# Mutating a nanobody against an actinomycete cupin protein

The target was a cupin domain-containing protein from Actinomycetes, possibly a single domain of it.

Target sequence: MDLGVWEMTEGGMYDTEADEVFVVLSGRATVQFLSPGGSVESVQELGPHTLMRLTAGTRTRWDVTQTLRKIYLTAPGG

Starting nanobody, numbered sequentially along the chain: EVQLVESGGGLVQAGGSLRLSCAASGFEFDISVMYWYRQAPGKEREWVAAISDDGKQFYADSVKGRFTISRDNSKNTVYLQMNSLKPEDTAVYYCNVHDDVSPDRFDSYWGQGTQVTVSS

Co-folded model of the target and the binder:
Amino acid sequence: MDLGVWEMTEGGMYDTEADEVFVVLSGRATVQFLSPGGSVESVQELGPHTLMRLTAGTRTRWDVTQTLRKIYLTAPGG
Amino acid sequence: EVQLVESGGGLVQAGGSLRLSCAASGFEFDISVMYWYRQAPGKEREWVAAISDDGKQFYADSVKGRFTISRDNSKNTVYLQMNSLKPEDTAVYYCNVHDDVSPDRFDSYWGQGTQVTVSS
Repeated sequence: MDLGVWEMTEGGMYDTEADEVFVVLSGRATVQFLSPGGSVESVQELGPHTLMRLTAGTRTRWDVTQTLRKIYLTAPGG
Repeated sequence: EVQLVESGGGLVQAGGSLRLSCAASGFEFDISVMYWYRQAPGKEREWVAAISDDGKQFYADSVKGRFTISRDNSKNTVYLQMNSLKPEDTAVYYCNVHDDVSPDRFDSYWGQGTQVTVSS
């Protein structure tokens, strides 16, 4: 079980997720959850106290509007 | 150069409707996810709605069922139809796009905003 703090300043990023649980400490963002073909399937807003689970292999787009900081837990070597 | 110009704001009584427009240029509109945000006095800017390149619509819980986002790719324009307006919808409304030309480079672009005031 790996524990860490992650931070992203204003901007966007695409990612492929690992199994992760996180809580947002500060900042604001939206996350697009993408199909394998790249279509947007859902959009979730993140802000302080948001608790979220990410499933390994999920394609995402992160769009940060205020520097986002989160505490995360993930499987080691994962 | 990315430009976003919002229009359609104004003063309206509670229960009323407004339609906002955002004219966009300087980027590949057809492949971009477009967003509406709003900022009330003394509050942080908050997400309102998004529309994907293929027209899927996404909404914050506070506006679901009352607001409708749409786009017209032939006019490079995104719209926000706001119905059943409430005083708490009073805010400056902003159109937004995030640059996705490069996975390692992210820029956020905002319009100047359009004021919506809902009187009780």

All structures and effects were computed rather than measured, with each outcome drawn from a comparison of predicted interfaces.

1. The mutant F58Y + H98Y was predicted to bind much more weakly than the starting design, the initial running best. Binder F58, in CDR2, had lain along target residues V40 to V43, while H98, in CDR3, had rested against target D63. A tyrosine hydroxyl needs both room and a polar partner, and either site may have lacked them. The mutant could not be placed reliably on the target, however, and neither mutation could be singled out.

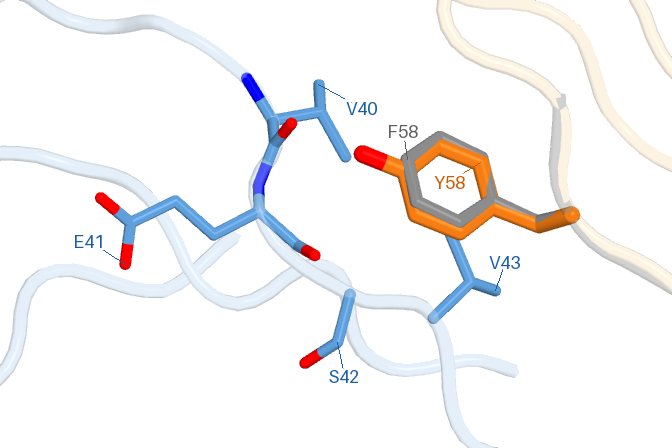
F58Y is overlaid on the earlier pose near target V40 to V43, with the old side chain gray, the new one orange and target residues blue. The close-ups each come from a single predicted structure, whose polar contacts are dashed; a bond that most other predictions lack is treated as absent in the text.

2. With S52K, predicted affinity fell sharply, and no dependable binding pose emerged. The small CDR2 serine had sat against target V40. Lysine is long and charged, so it probably suited neither the available space nor the nonpolar valine.

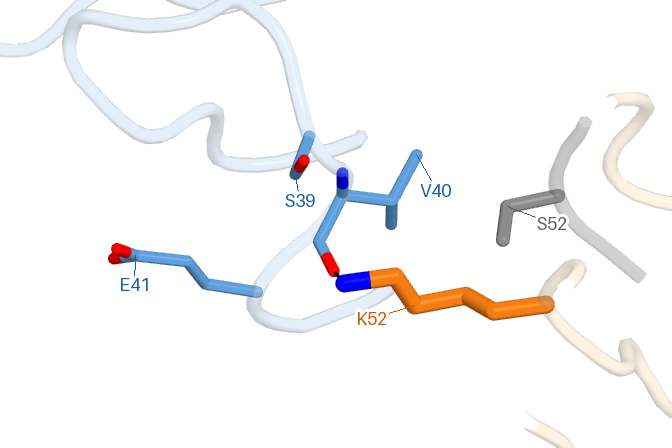
S52K is shown with target S39, V40 and E41.

3. F58T + F106N was expected to reduce affinity greatly. Binder F58 had covered the target's V40 to V43 stretch, and F106, in CDR3, had lain over target G11 and G12. Glycines leave the backbone exposed, offering a surface that a flat ring can cover. Exchanging both rings for small polar groups plausibly cost too much buried surface, although the pose was too uncertain to show which loss mattered.

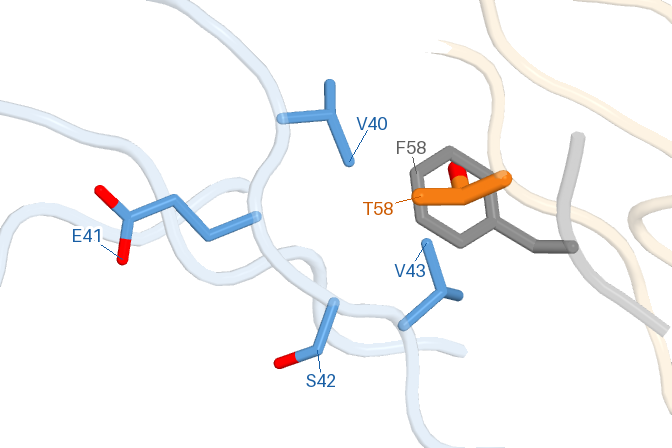
F58T is shown alongside target V40 to V43.

4. Y35G + S108T was expected to hurt badly, and the mutant's position on the target was unresolved. In CDR1, Y35 had touched target T30 and hydrogen-bonded to Q32 and D63; in CDR3, S108 had touched target E10. Glycine removed the whole tyrosine side chain and seemed the likelier cause, but the added methyl group at 108 was not tested separately.

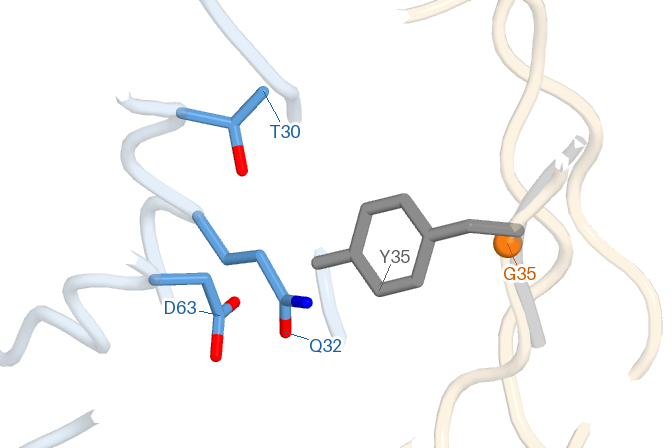
Y35G is shown with target T30, Q32 and D63.

5. Predicted affinity dropped steeply for Y35H + S52H, which also lacked a credible pose. Histidine can form hydrogen bonds, but at binder position 35 it may have been too short to reach target Q32 and D63 as tyrosine had. At position 52, its ring may have crowded target V40.

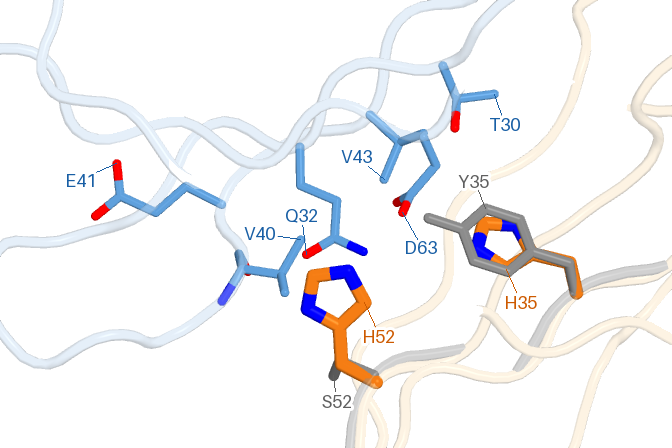
Y35H + S52H is overlaid on the earlier pose near target T30, Q32, V40 and D63.

6. D54E + D107N was predicted to bind more tightly and became the running best. In CDR2, D54 had only grazed target S39, whereas glutamate, longer by a methylene group, formed a hydrogen bond to it. Binder K56 meanwhile lost its hydrogen bond to the backbone of target V40. Position 107, in CDR3, made no lasting target contact as either residue. The extra reach at 54 offered a plausible explanation, though removing the charge at 107 could also have contributed.

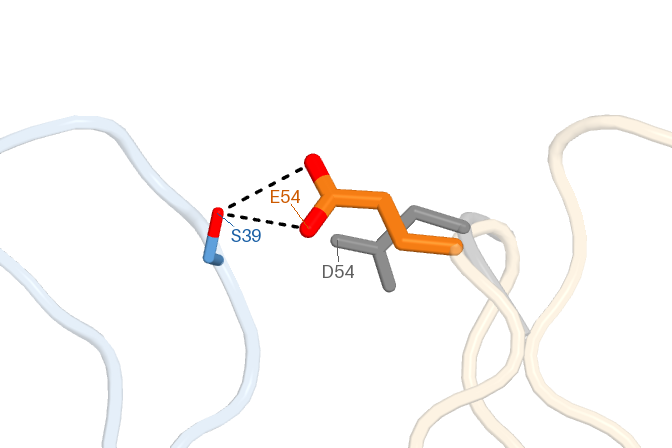
D54E is shown beside target S39.

7. E28T + D99A was expected to enhance affinity greatly, and both mutations were carried forward. Neither binder position, 28 in CDR1 or 99 in CDR3, had a steady contact with the target before or after. Relative to the previous running best, binder Y35 gained hydrogen bonds to target T30 and D63, V33 gained contact with target Q32, and F106 lost contact with target M13. Removing the acidic side chains may have settled the loops or eased repulsion from an acidic target, but direct contacts did not explain the gain.

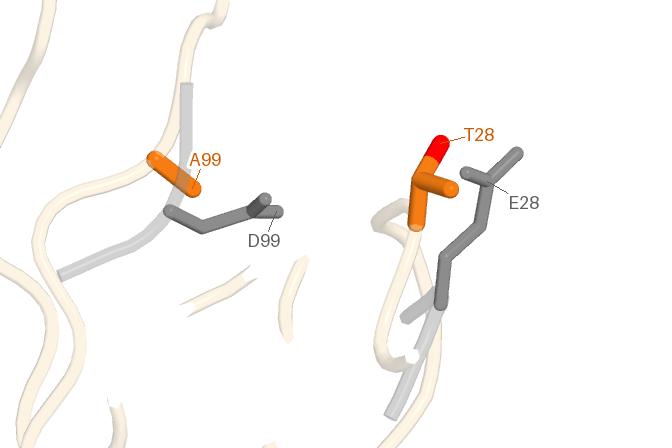
E28T + D99A is shown, with no target residue near enough to be drawn.

8. V33W + Y35F was predicted to bind far more weakly than the new running best. Binder V33, in CDR1, had fitted against target Q32, and Y35 had hydrogen-bonded to target T30, Q32 and D63. Phenylalanine kept the ring but lacked the hydroxyl, while tryptophan added considerable bulk nearby. Either could have disrupted this polar patch, and no trustworthy pose was available to distinguish them.

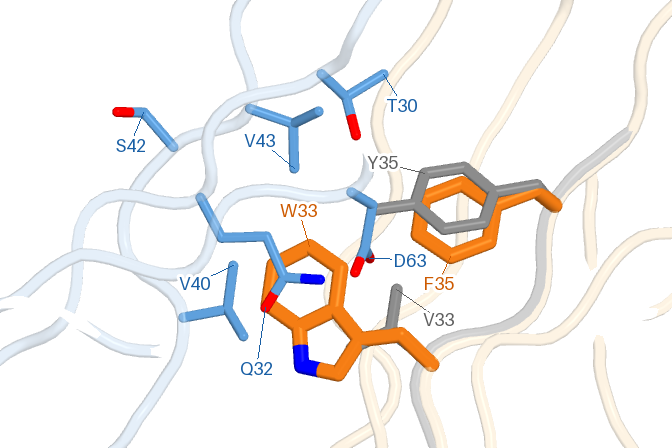
V33W + Y35F is overlaid on the earlier pose near target T30, Q32, V40 and D63.

9. For Y35V + N107P, predicted affinity again fell heavily, leaving the binding mode uncertain. Valine at binder position 35 had neither the reach nor the hydroxyl that had served target T30, Q32 and D63. Although N107 had no stable target contact, proline restricts the backbone and might have distorted CDR3.

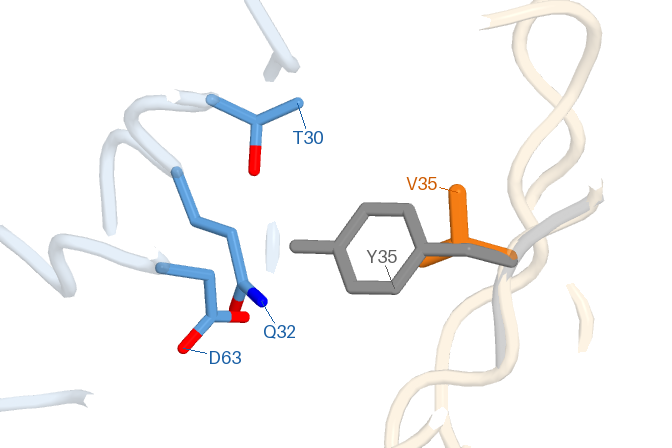
Y35V is overlaid on the earlier pose with target T30, Q32 and D63.

10. N107Q + S108Q was expected to reduce affinity. Binder S108 had been hydrogen-bonded to target E10; glutamine still touched E10 but lost the bond, and the binder's framework residue W110 lost its own bond to E10 as well. Position 107 remained out of steady contact. The short serine probably held E10 in an arrangement that the longer amide could not reproduce.

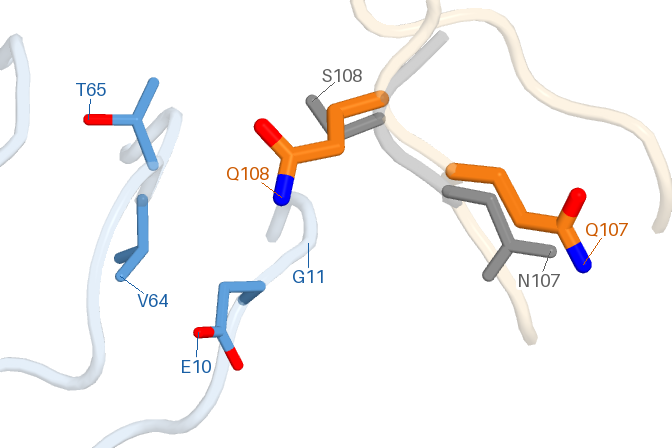
N107Q + S108Q is shown near target E10, G11, V64 and T65.

11. The mutant Y35W + H98T was predicted to bind much more weakly. Binder W35 touched target T30, Q32 and V43 but made none of the tyrosine's hydrogen bonds. H98 had bonded to the backbone of target G11 and, through its own backbone, to R61, while resting against D63 and V64. T98 bonded to R61 and D63 but gave up the G11 and V64 contacts, and the bond from binder S108 to target E10 also disappeared. The new contacts evidently did not make up for those lost.

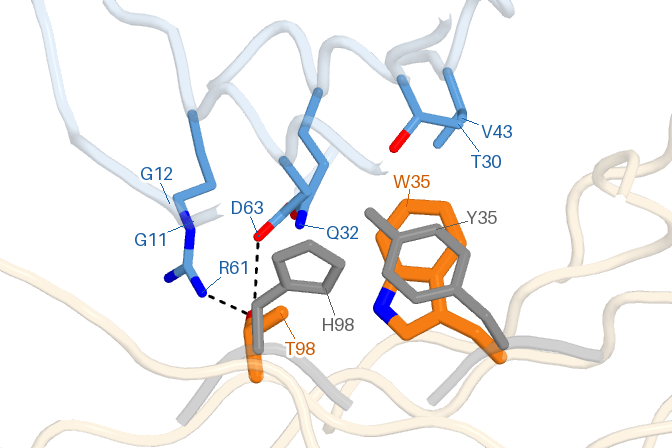
Y35W + H98T is shown with target G11, T30, Q32, V43, R61 and D63.

12. E54I alone was expected to hurt greatly. Binder E54 had hydrogen-bonded to target S39, whereas isoleucine made no persistent contact. Its branched hydrocarbon side chain could not accept a bond from the serine hydroxyl, which suggested that this loop contact needed a polar partner.

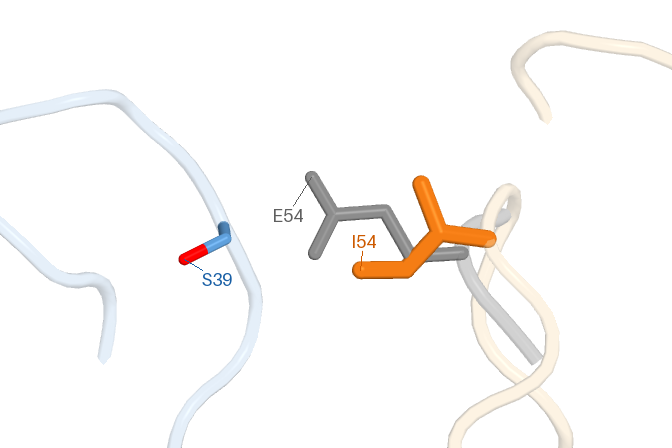
E54I is shown beside target S39.

13. H98R lowered predicted affinity sharply. The arginine formed a salt bridge with target D63 and a hydrogen bond to T30, but lost the histidine's contacts with G11, R61 and V64, and the pose shifted. In the binder framework, Y37 gained a bond to target T30, and E44 gained contact with target R28 and Q66. However, binder Y35 lost its hold on T30, and V33 left Q32. The long side chain apparently obtained its charge pairing at the expense of the surrounding fit.

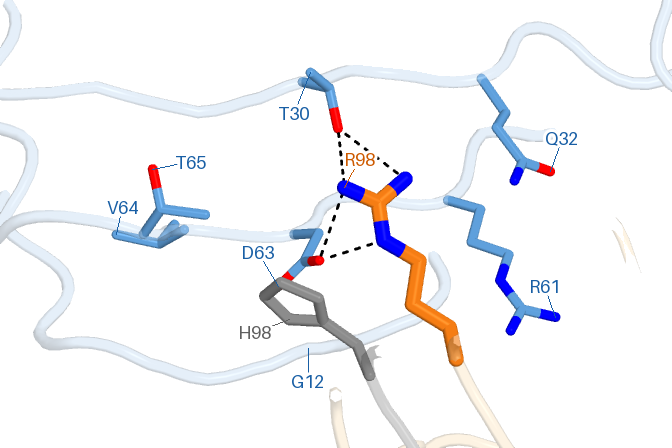
H98R is shown with target T30, Q32, R61, D63, V64 and T65.

14. S52D + N107D was expected to reduce affinity severely, and no convincing complex was obtained. Aspartate at binder position 52 put a charge where serine had met the nonpolar target V40. The other mutation restored an acidic residue at 107, which had lacked steady contact. An unfavorable environment at 52 would agree with the S52K result, although the added negative charge at either site could have mattered.

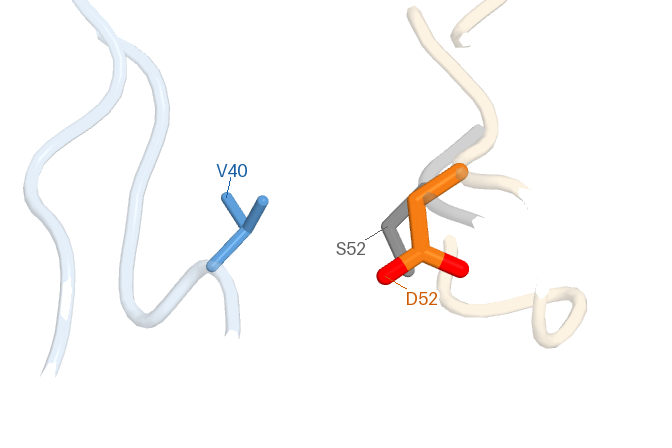
S52D is shown beside target V40.

15. H98F was predicted to bind more tightly and became the running best. Phenylalanine gave up the histidine's hydrogen bond to the backbone of target G11, but lay against G11, D63, V64 and T65 and kept the backbone bond to R61. A slightly larger, nonpolar ring seemed to fill this site better, outweighing the lost bond.

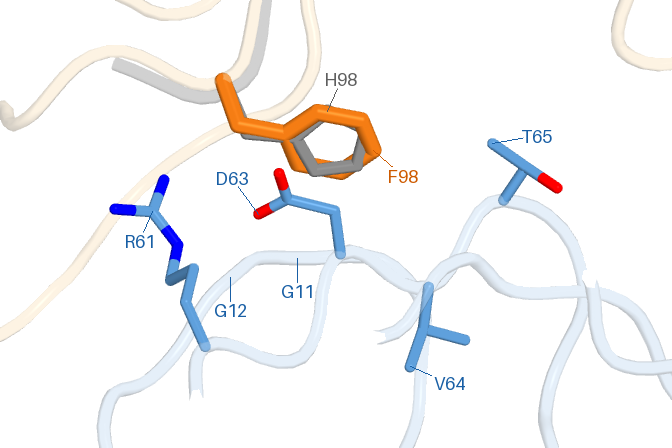
H98F is shown with target G11, G12, R61 and D63 to T65.

16. F106V left predicted affinity about the same and was not kept. Valine at this CDR3 position retained both the contact with target G12 and the backbone-to-backbone hydrogen bond to it, while losing the ring's contacts with Y14 and R61. Binder framework residue W47 gained a backbone bond to target E45. The main chain at 106 therefore appeared to matter more than the ring.

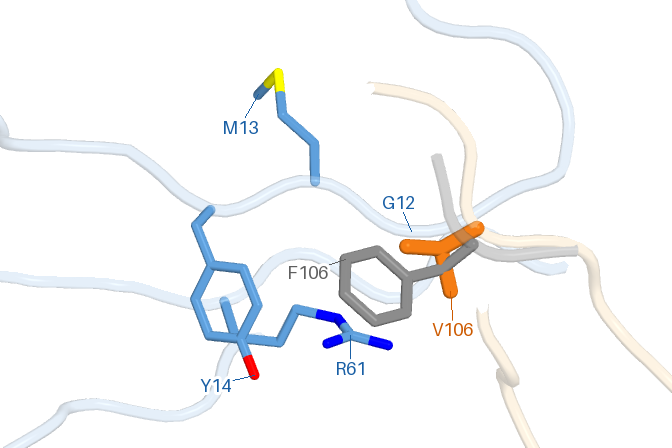
F106V is shown with target G12, M13, Y14 and R61.

17. E54D + F98H, which restored the starting residues at both positions, was predicted to bind more weakly. Binder D54 only brushed target S39, and H98 regained its bond to the target G11 backbone but lost contact with T65. Binder K56 switched its hydrogen bond from the backbone of target E41 to that of V40. The decline agreed with the earlier benefit of H98F, so the share due to E54D remained uncertain.

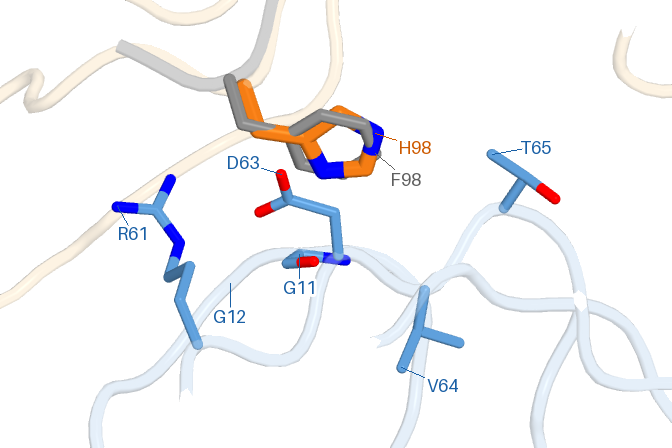
F98H is shown with target G11, G12, R61 and D63 to T65.

The best design overall was mutant 15, which carried E28T + D54E + H98F + D99A + D107N. It had a confidently modelled interface and was predicted to bind far more tightly than the starting nanobody.

Final sequence: EVQLVESGGGLVQAGGSLRLSCAASGFTFDISVMYWYRQAPGKEREWVAAISDEGKQFYADSVKGRFTISRDNSKNTVYLQMNSLKPEDTAVYYCNVFADVSPDRFNSYWGQGTQVTVSS

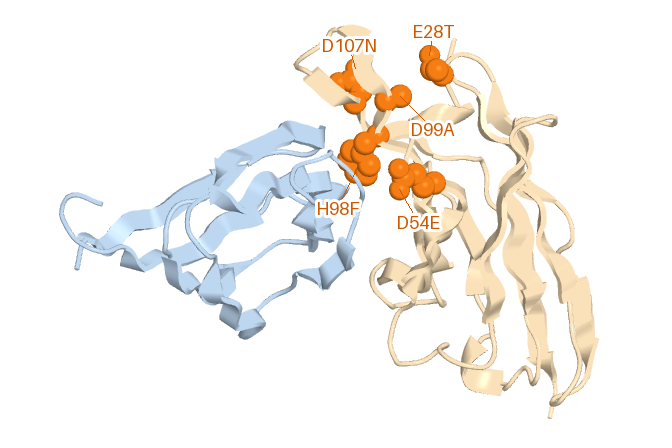
The whole final complex is shown with the target pale blue, the binder pale orange and the side chains that differ from the start as orange spheres.

Against this target, the predictions favored aromatic side chains over the strands, supported by well-placed hydrogen bonds. Binder position 35 appeared to need tyrosine for target T30, Q32 and D63: every mutant that replaced it fared much worse, though each carried another mutation. Position 98 favored phenylalanine against target G11 and D63 to T65. Binder F58 covered target V40 to V43 and was best left in place, on evidence from paired mutations only. Binder V33 and the framework residues Y37, E44, W47 and W110 completed the surface, with E44 forming a salt bridge to target R28.

Around these contacts, the predictions favored a small, uncharged serine at binder position 52 beside target V40, glutamate at 54 to reach target S39, and serine at 108 for target E10. Position 106 accepted phenylalanine or valine with its backbone bond to target G12 intact. The best design also had neutral residues in place of acids at 28, 99 and 107, although their separate contributions were unknown. The changes to avoid were bulk or charge at 52, a nonpolar residue such as isoleucine at 54, and arginine at 98, even though it offered a salt bridge.